# Side-chain replacements in a minibinder against a Pirellulaceae protein

An arginine on one of the target's strands is the most distinctive residue of the site considered here, with a long, charged side chain that can both pair with acids and donate hydrogen bonds. The target is a carboxypeptidase regulatory-like domain-containing protein from Pirellulaceae, possibly a single domain of it, and the binder is a helical minibinder of 71 residues.

Target sequence: MALPIIAATGCFGGGSGGPELAKVTGVVTVNGKPVESIQVLFEPQSEARASRGKTDSDGKFEVYYNLNQPGAVLGEHHVQFELKGEGSDQKLIPAKYAFGAKGIIAEVTQEGPNEFQFDLTGK

Starting binder sequence: MSAAERIHEYFDRNKERFRRLSSEREFERAFEETRREVYGSDIPLLMSEKEIELVMEDAMFDVEEYVRKHR

Predicted starting complex, target first:
């Protein structure tokens, strides 16, 4: 959310004509186990703002475009992951899935369902 | 504490303020005030503007999650 990106984030930018969004949910596991507090970034292959979610204790997440708008823009996304916390916890996310990396490709469609299972492996 | 962690602290210490706000304009003002605290510190000597903005987006997402869960 850089300014003017922050102003265009729609968080509180007042842009009522924002992009079309579709609900996106999913589950994340790391080496077969759900992990809480992973931030999930849906980085679109367009100029639109990315959407973010955070996993709960069951590894489940829902993404938000901004405070009051759930969902992500339609189209192809590079999904990336970052674990917040102590440094040892952050090492649980293999680098190929981390923010800035290639991530996992996922398609968000208007028809849905946009329910993803992300099984991260390696270290 | 790293500069990125300090940015998160700036936003996290204000999460109750954000939670009590009800208008977009007030939320934007609170965000901008917090952003100015970050840029008024020595953090810009430690991180590029692009890095700062990225970390602030992450920190703001955490605040937004808190607000959604505690309304």
């Amino acid at each position: 959310m850089a300014l003017p990106i922050i102003a265009a984030t729609g968080c509180f930018g007042g842009g009522s004509g924002g992009p079309e969004l579709a609900k996106v949910t999913g589950v994340v596991t790391v080496n077969g186990k759900p992990v809480e507090s992973i931030q999930v970034l849906f980085e679109p292959q367009s100029e639109a703002r990315a959407s973010r979610g955070k996993t709960d204790s069951d590894g489940k997440f829902e993404v938000y475009y901004n405070l009051n708008q759930p969902g992500a823009v339609l189209g192809e996304h590079h999904v990336q992951f970052e674990l917040k916390g102590e440094g040892s916890d952050q090492k649980l996310i293999p680098a190929k899935y981390a923010f800035g990396a290639k991530g996992i490709i996922a398609e968000v469609t208007q028809e849905g369902p946009n329910e993803f299972q992300f099984d991260l492996t390696g270290k | 504490m790293s500069a990125a962690e300090r940015i998160h602290e700036y936003f996290d210490r204000n999460k109750e303020r954000f939670r009590r706000l009800s208008s977009e304009r007030e939320f934007e003002r609170a965000f901008e005030e917090t952003r100015r605290e970050v840029y008024g510190s020595d953090i810009p000597l430690l991180m590029s503007e692009k890095e700062i903005e990225l970390v602030m987006e992450d920190a703001m997402f955490d605040v937004e999650e808190y607000v959604r869960k505690h309304r």

All structures and outcomes reflect how a computational model sees the interface, and none comes from the laboratory. Each trial makes one or more replacements in the parent, meaning the best design so far, and is judged against it. The first parent is the starting binder, which cannot be placed on the target with confidence.

## The binder's helices and C-terminus

In trial 1, it seems from the prediction that H8Y+E57M+F61G is unfavorable to binding. The replacements put a larger ring in the binder's helix 1 and remove an acid and an aromatic side chain from helix 4. Glycine also tends to weaken a helix, which may contribute. Neither design has a reliable placement, so the decline cannot be traced to contacts.

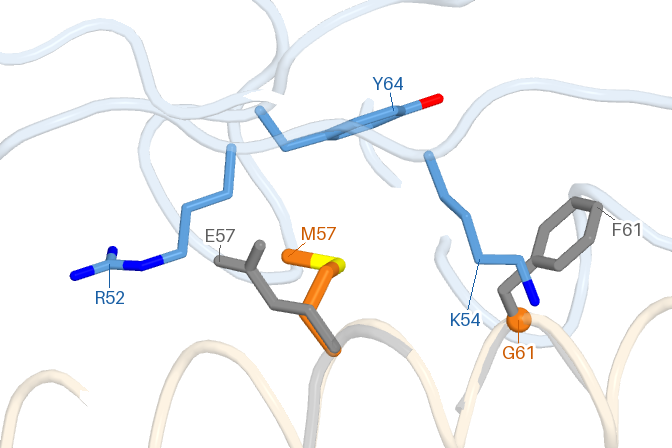
E57M and F61G near target Arg52, Lys54 and Tyr64, with the old binder laid onto the new pose; in the close-ups, old side chains are gray, new ones orange and target residues blue. The close-ups each come from a single predicted structure, whose polar contacts are dashed; only those that persist from model to model count as bonds in the text.

In trial 2, the binder carrying E24S+D62F is computed to bind unfavorably compared with the parent. An acid in helix 2 becomes a small polar residue, and an acid in helix 4 becomes aromatic. The binding mode remains uncertain, and the two effects cannot be separated.

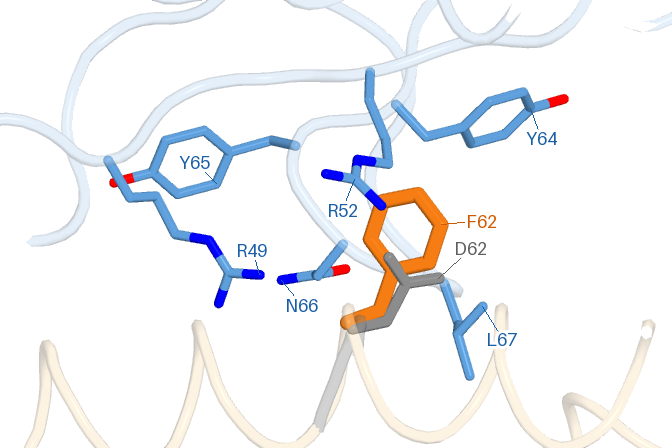
D62F with target Arg49, Arg52 and Tyr64 through Leu67, the old binder superposed on the new pose.

In trial 3, the E64M+E65A variant is predicted to perform worse against the target than the parent. Adjacent glutamates in helix 4 give way to nonpolar residues. Both newcomers generally suit a helix, but the added hydrophobic surface does not bring a well-defined complex.

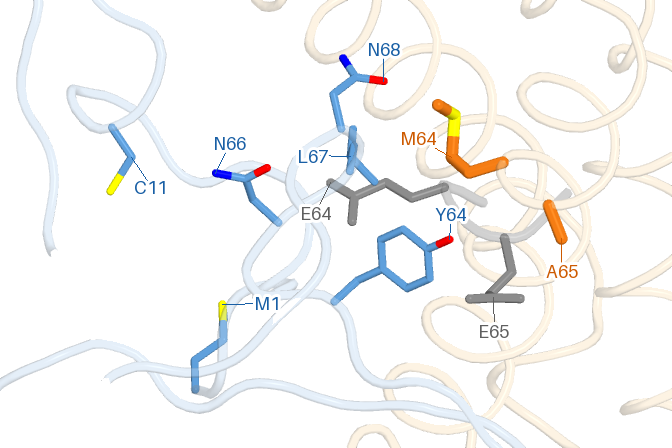
E64M and E65A with target Met1, Cys11, Tyr64, Asn66, Leu67 and Asn68.

In trial 4, the modelled interface is weaker for E26L+F27M. Helix 2 exchanges a charge for a leucine and a rigid ring for a flexible methionine. With the placement still unresolved, no contact accounts for the result.

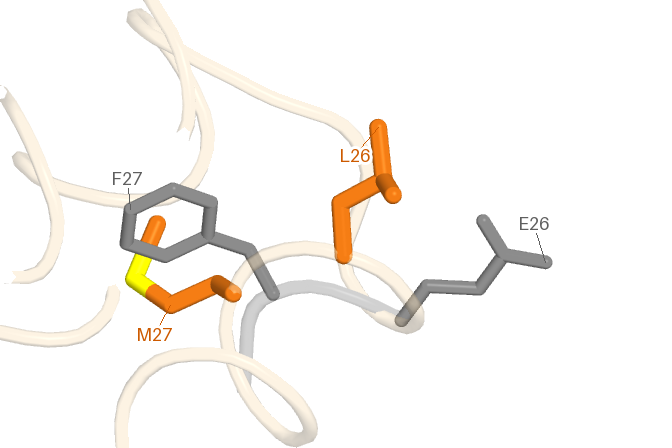
E26L and F27M, with the old binder laid onto the new pose and no target residue close enough to draw.

In trial 5, R71H, when placed in the parent, appears computationally to hinder binding. The binder's last residue becomes shorter and largely uncharged. There are again no dependable contacts to compare, and the starting binder remains the parent.

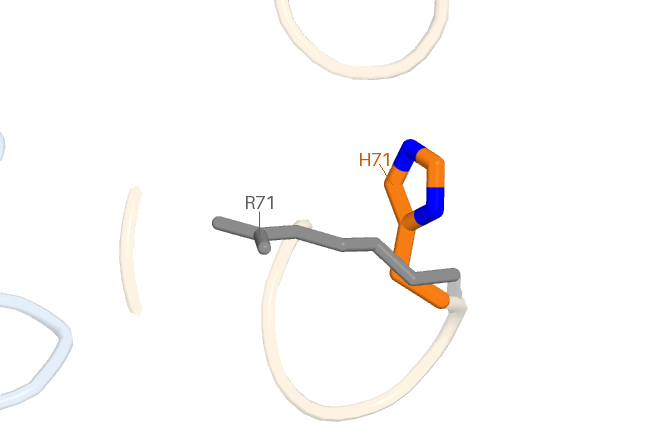
R71H, with the old binder superposed on the new pose and no target residue within drawing range.

## The target's strands and the loop at Leu67

In trial 6, the binder carrying D58S is computed to bind far more favorably than the parent. This single replacement in helix 4 turns an uncertain complex into a defined one, in which binder Ser58 hydrogen-bonds to target Gln39 through both backbone and side-chain interactions. A plausible reading is that a neutral polar group fits against this strand more easily than a carboxylate, which is costly to strip of water and might be repelled by nearby target Glu82. D58S is carried forward.

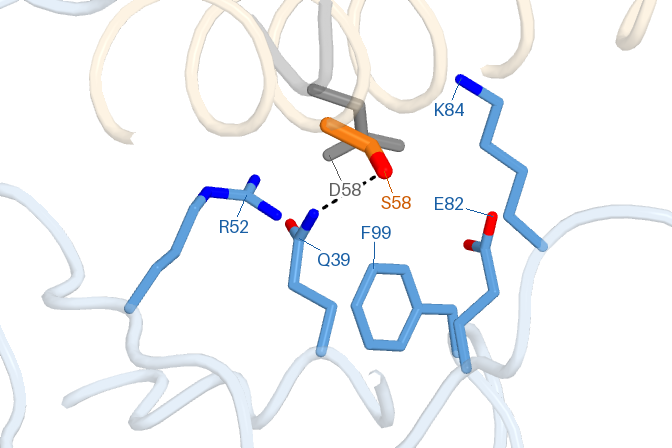
D58S with target Gln39, Arg52, Glu82, Lys84 and Phe99.

In trial 7, the E64F variant performs far worse than the parent in the prediction. Binder Glu64, in helix 4, rests against target Leu67. The phenylalanine keeps that contact and reaches target Cys11, but the binder shifts. In helix 2, binder Glu24 and Phe27 now meet target Phe12, and binder Phe31 meets target Pro4. Meanwhile binder Phe27, Leu54 and Glu65 part from target Leu67, Phe99 and Lys54, respectively. The ring seems to draw the binder toward the target's N-terminal segment at the expense of its existing fit.

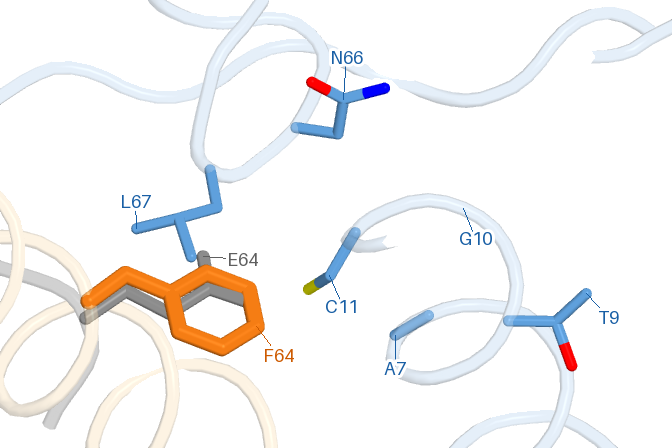
E64F with target Ala7, Thr9, Gly10, Cys11, Asn66 and Leu67.

In trial 8, the predicted interface is far weaker for E5R+E64K. Binder Glu5, in helix 1, lies close to the like charge of target Glu86, so an arginine might seem a natural partner there. With Glu64 also reversed in charge and its contact with target Leu67 no longer assured, however, the binder loses its defined placement altogether. Two new positive charges may sit poorly at a site containing arginine and lysines, though neither replacement is tested alone.

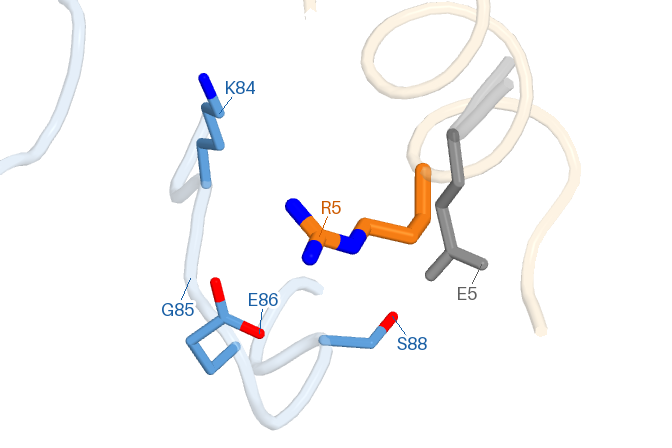
E5R with target Lys84, Gly85, Glu86 and Ser88.

In trial 9, the model suggests that T34I+L54F+V67I is favorable to binding. In helix 4, binder Leu54 touches only target Phe99, whereas Phe54 lies against Leu41 as well. Binder Ile67 retains the valine's contact with target Leu67, and position 34 in helix 2 has no steady partner before or after. The pose adjusts, bringing binder Phe27 onto target Phe12 and separating binder Glu65 and Arg68 from target Lys54 and Leu67. Fuller coverage of the hydrophobic Leu41 and Phe99 patch is an attractive explanation, but the gain belongs to the set. All three replacements enter the parent.

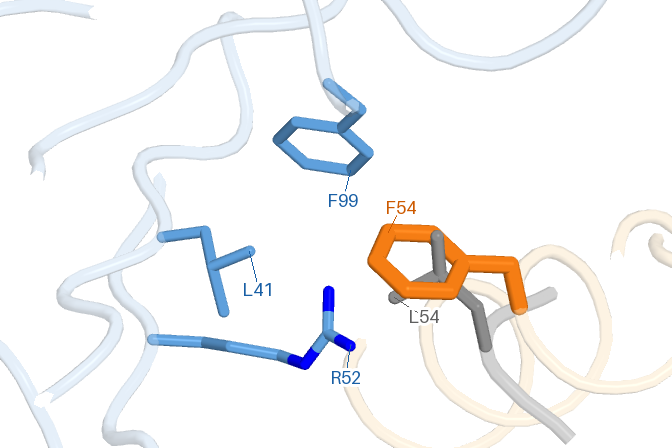
L54F with target Leu41, Arg52 and Phe99.

In trial 10, the binder carrying H8M+R71L is computed to bind less well than the parent. Methionine at binder position 8 leans on target Lys84 much as histidine does. At the C-terminus, binder Arg71 hydrogen-bonds to target Asn68, while the leucine has no polar side-chain group and finds no steady partner. The missing bond is the more visible cost, although the pairing leaves its share uncertain.

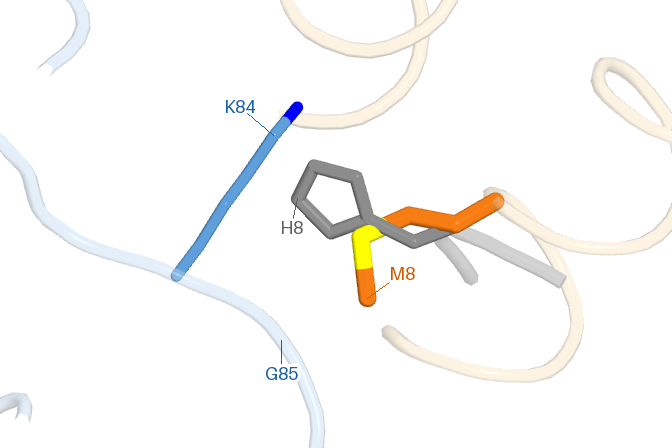
H8M with target Lys84 and Gly85.

## The target's N-terminal segment

In trial 11, the S23I+E53I+E64F variant is predicted to perform far worse than the parent. Binder position 23, in a loop, gives up a faint contact with target Phe12, and Ile53 in helix 4 only grazes target Pro4 and Ile5. Binder Phe64 spreads beyond target Leu67 to Cys11, Phe12 and Asn66, and the pose moves again. Binder His8 gains a hydrogen bond to target Lys84, and binder Glu65 and Arg68 recover their contacts with target Lys54 and Leu67.

Against these gains, binder Phe27 leaves target Cys11 and Leu67, and binder Ser58 loses the hydrogen bond it makes to target Arg52 in this parent. As in trial 7, a ring at position 64 accompanies the departure of Phe27 from Leu67, suggesting that the two phenylalanines compete for the same surface.

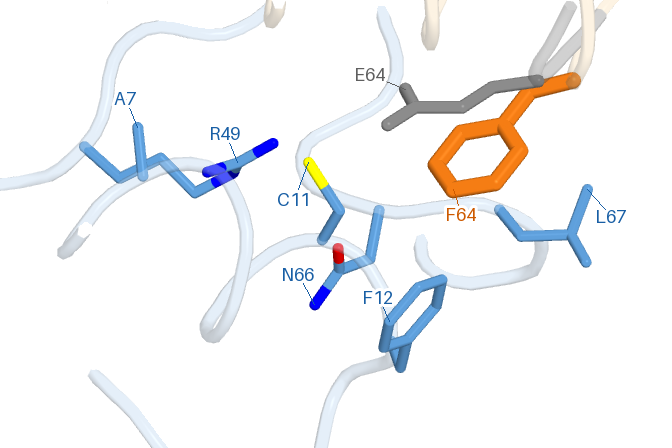
E64F with target Ala7, Cys11, Phe12, Arg49, Asn66 and Leu67.

In trial 12, the modelled interface is far weaker for S22P+E28K. Binder Ser22, in the loop before helix 2, and Glu28, within that helix, merely brush target Phe12 and Ala8, and neither replacement keeps a steady contact. The larger losses lie elsewhere: the binder shifts, Phe27 parts from target Cys11 and Phe12, and Ser58 no longer bonds to target Arg52. Proline restricts the backbone and could reorient the following helix, but its effect is not isolated.

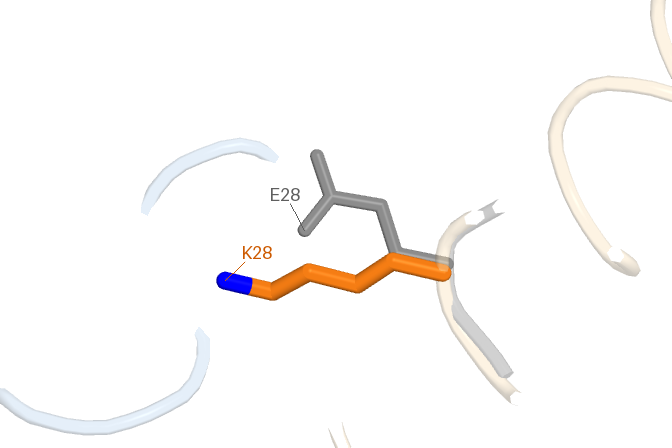
E28K, with the old binder laid onto the new pose and no target residue near enough to show.

In trial 13, E28R seems inconsequential for predicted binding. A glancing contact with target Ala8 becomes one with Thr9, and binder His8 gains a hydrogen bond to target Lys84 without a clear benefit. The parent is retained. Since position 28 tolerates a positive charge here, the proline becomes the likelier cause of the decline in trial 12, although lysine and arginine need not behave alike.

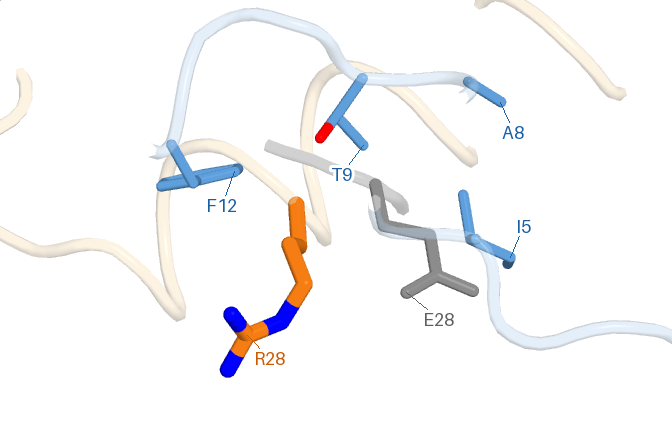
E28R with target Ile5, Ala8, Thr9 and Phe12.

## The surface from Gln39 to Glu86 and its margins

In trial 14, the binder carrying I34T+S58D, which restores two starting residues, is computed to bind unfavorably compared with the parent. Position 34 stays free of steady target contacts. Binder Asp58 forms salt bridges with target Arg52 and Lys84, but they take the place of the serine's hydrogen bonds to Gln39 and Arg52, and binder His8 comes away from Lys84. Together with trial 6, this suggests that neutral hydrogen bonding involving Gln39 is worth more here than charge pairing. An effect of Thr34 on the binder's own fold cannot be excluded.

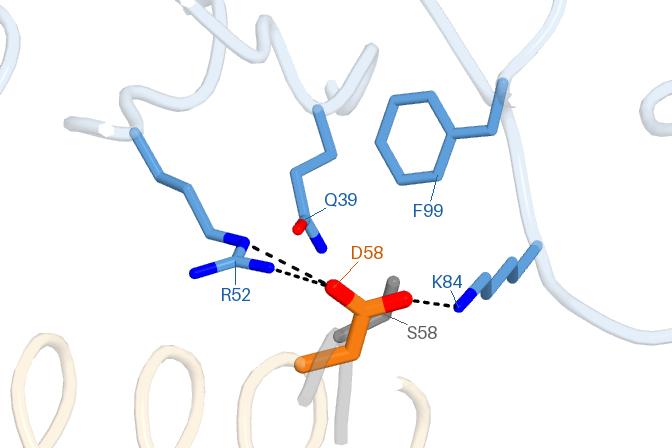
S58D with target Gln39, Arg52, Lys84 and Phe99.

In trial 15, the R35E+E65N variant performs on par with the parent in the prediction. Binder position 35, in helix 2, loses a marginal contact with target Leu3, and position 65, in helix 4, trades a light touch on target Tyr64 for one on Lys54. Such peripheral contacts probably contribute little either way, and neither replacement is kept.

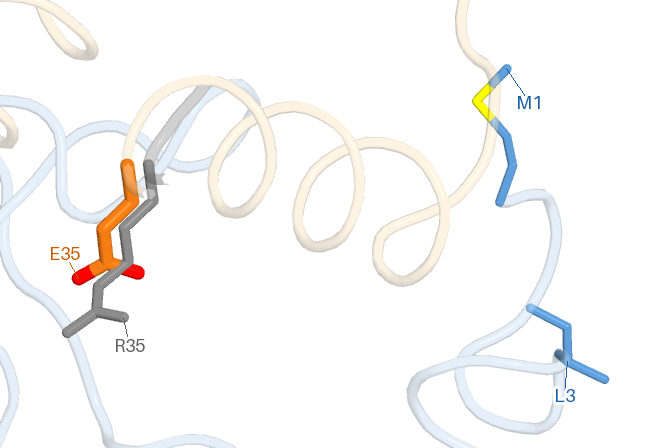
R35E with target Met1 and Leu3.

In trial 16, the predicted interface is stronger for E5Y+E65D. Binder Glu5 lies against target Gly85, whereas the tyrosine contacts Lys84 and Glu86 and removes a negative charge from beside that acidic loop residue. Binder Asp65 settles against target Lys54, a firmer contact than the glutamate's slight one with Tyr64 and a reasonable setting for an acid. Either change could outweigh the accompanying loss of a hydrogen bond from binder Ser58 to target Gln39, whose backbone-mediated bond persists. Both are carried forward.

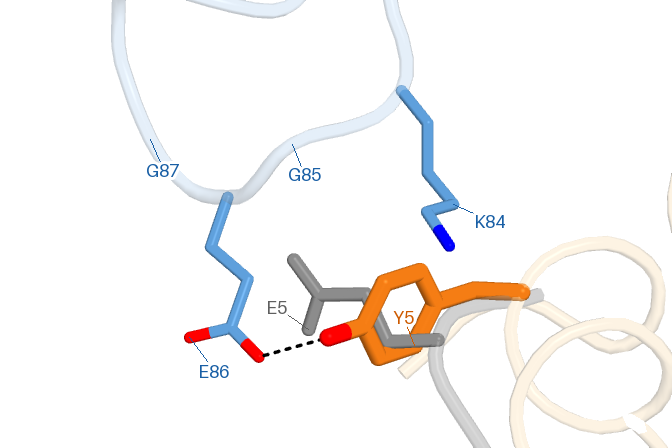
E5Y with target Lys84, Gly85, Glu86 and Gly87.

In trial 17, Y5L+S58N, when placed in the parent, is predicted to favor binding. Binder Leu5 follows the target loop along Lys84, Gly85 and Glu86, adding the glycine to the tyrosine's partners, so an aromatic ring appears unnecessary. Binder Asn58 preserves the backbone-mediated bond with target Gln39 and the hydrogen bond to Arg52, and also reaches Phe99. Asparagine resembles aspartate in size but is uncharged, which supports charge over bulk as the aspartate's drawback. Both replacements are kept, without separate credit.

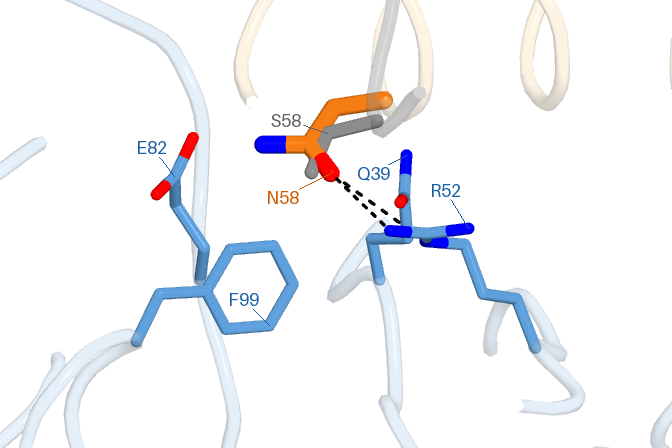
S58N with target Gln39, Arg52, Glu82 and Phe99.

## The complex as a whole

The best design overall is the product of trial 17, which differs from the start by E5L+T34I+L54F+D58N+E65D+V67I. Its interface is modelled with confidence, and it is predicted to bind far better than the starting binder.

Final binder sequence: MSAALRIHEYFDRNKERFRRLSSEREFERAFEEIRREVYGSDIPLLMSEKEIEFVMENAMFDVEDYIRKHR

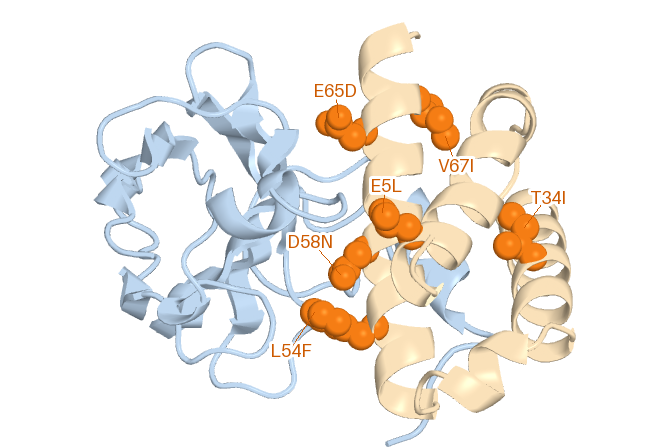
The whole final complex, with the target in pale blue, the binder in pale orange and side chains that differ from the start as orange spheres.

## What the target asks of a binder

The predictions favor an interface carried mainly by helix 4 against the target's strands. The clearest preference is for a neutral hydrogen-bonding residue, asparagine or serine, at binder position 58 beside target Gln39 and Arg52. The favored design flanks it with Phe54 on target Leu41 and Phe99, and Phe61 across target Gln39, Arg52, Gly53 and Lys54. Acids fit around this center: binder Glu57 pairs with target Arg52, Asp62 pairs with target Lys54 and Lys84 while bonding to Gln39, and Asp65 lies against target Lys54. Most of these surrounding assignments rest on the modelled structure rather than on isolated replacements.

At one side, target Leu67 is covered by binder Phe27, Glu64 and Ile67, with Arg68 bonding to its backbone and resting on target Tyr64. Binder Arg71 bonds to target Asn68, and Glu24 and Phe27 meet target Phe12. At the other side, the Lys84 to Glu86 loop is best served by an uncharged, hydrophobic residue at binder position 5, supported by His8 and a backbone hydrogen bond involving Ser2.

The predictions disfavor aspartate at position 58, even when it makes salt bridges, and phenylalanine at position 64, where no tested variant improves on glutamate. They also argue against the paired positive charges at positions 5 and 64 and, more tentatively, against proline at position 22 or the loss of Arg71. Added contacts appear to help only when the binder keeps its overall fit to the target.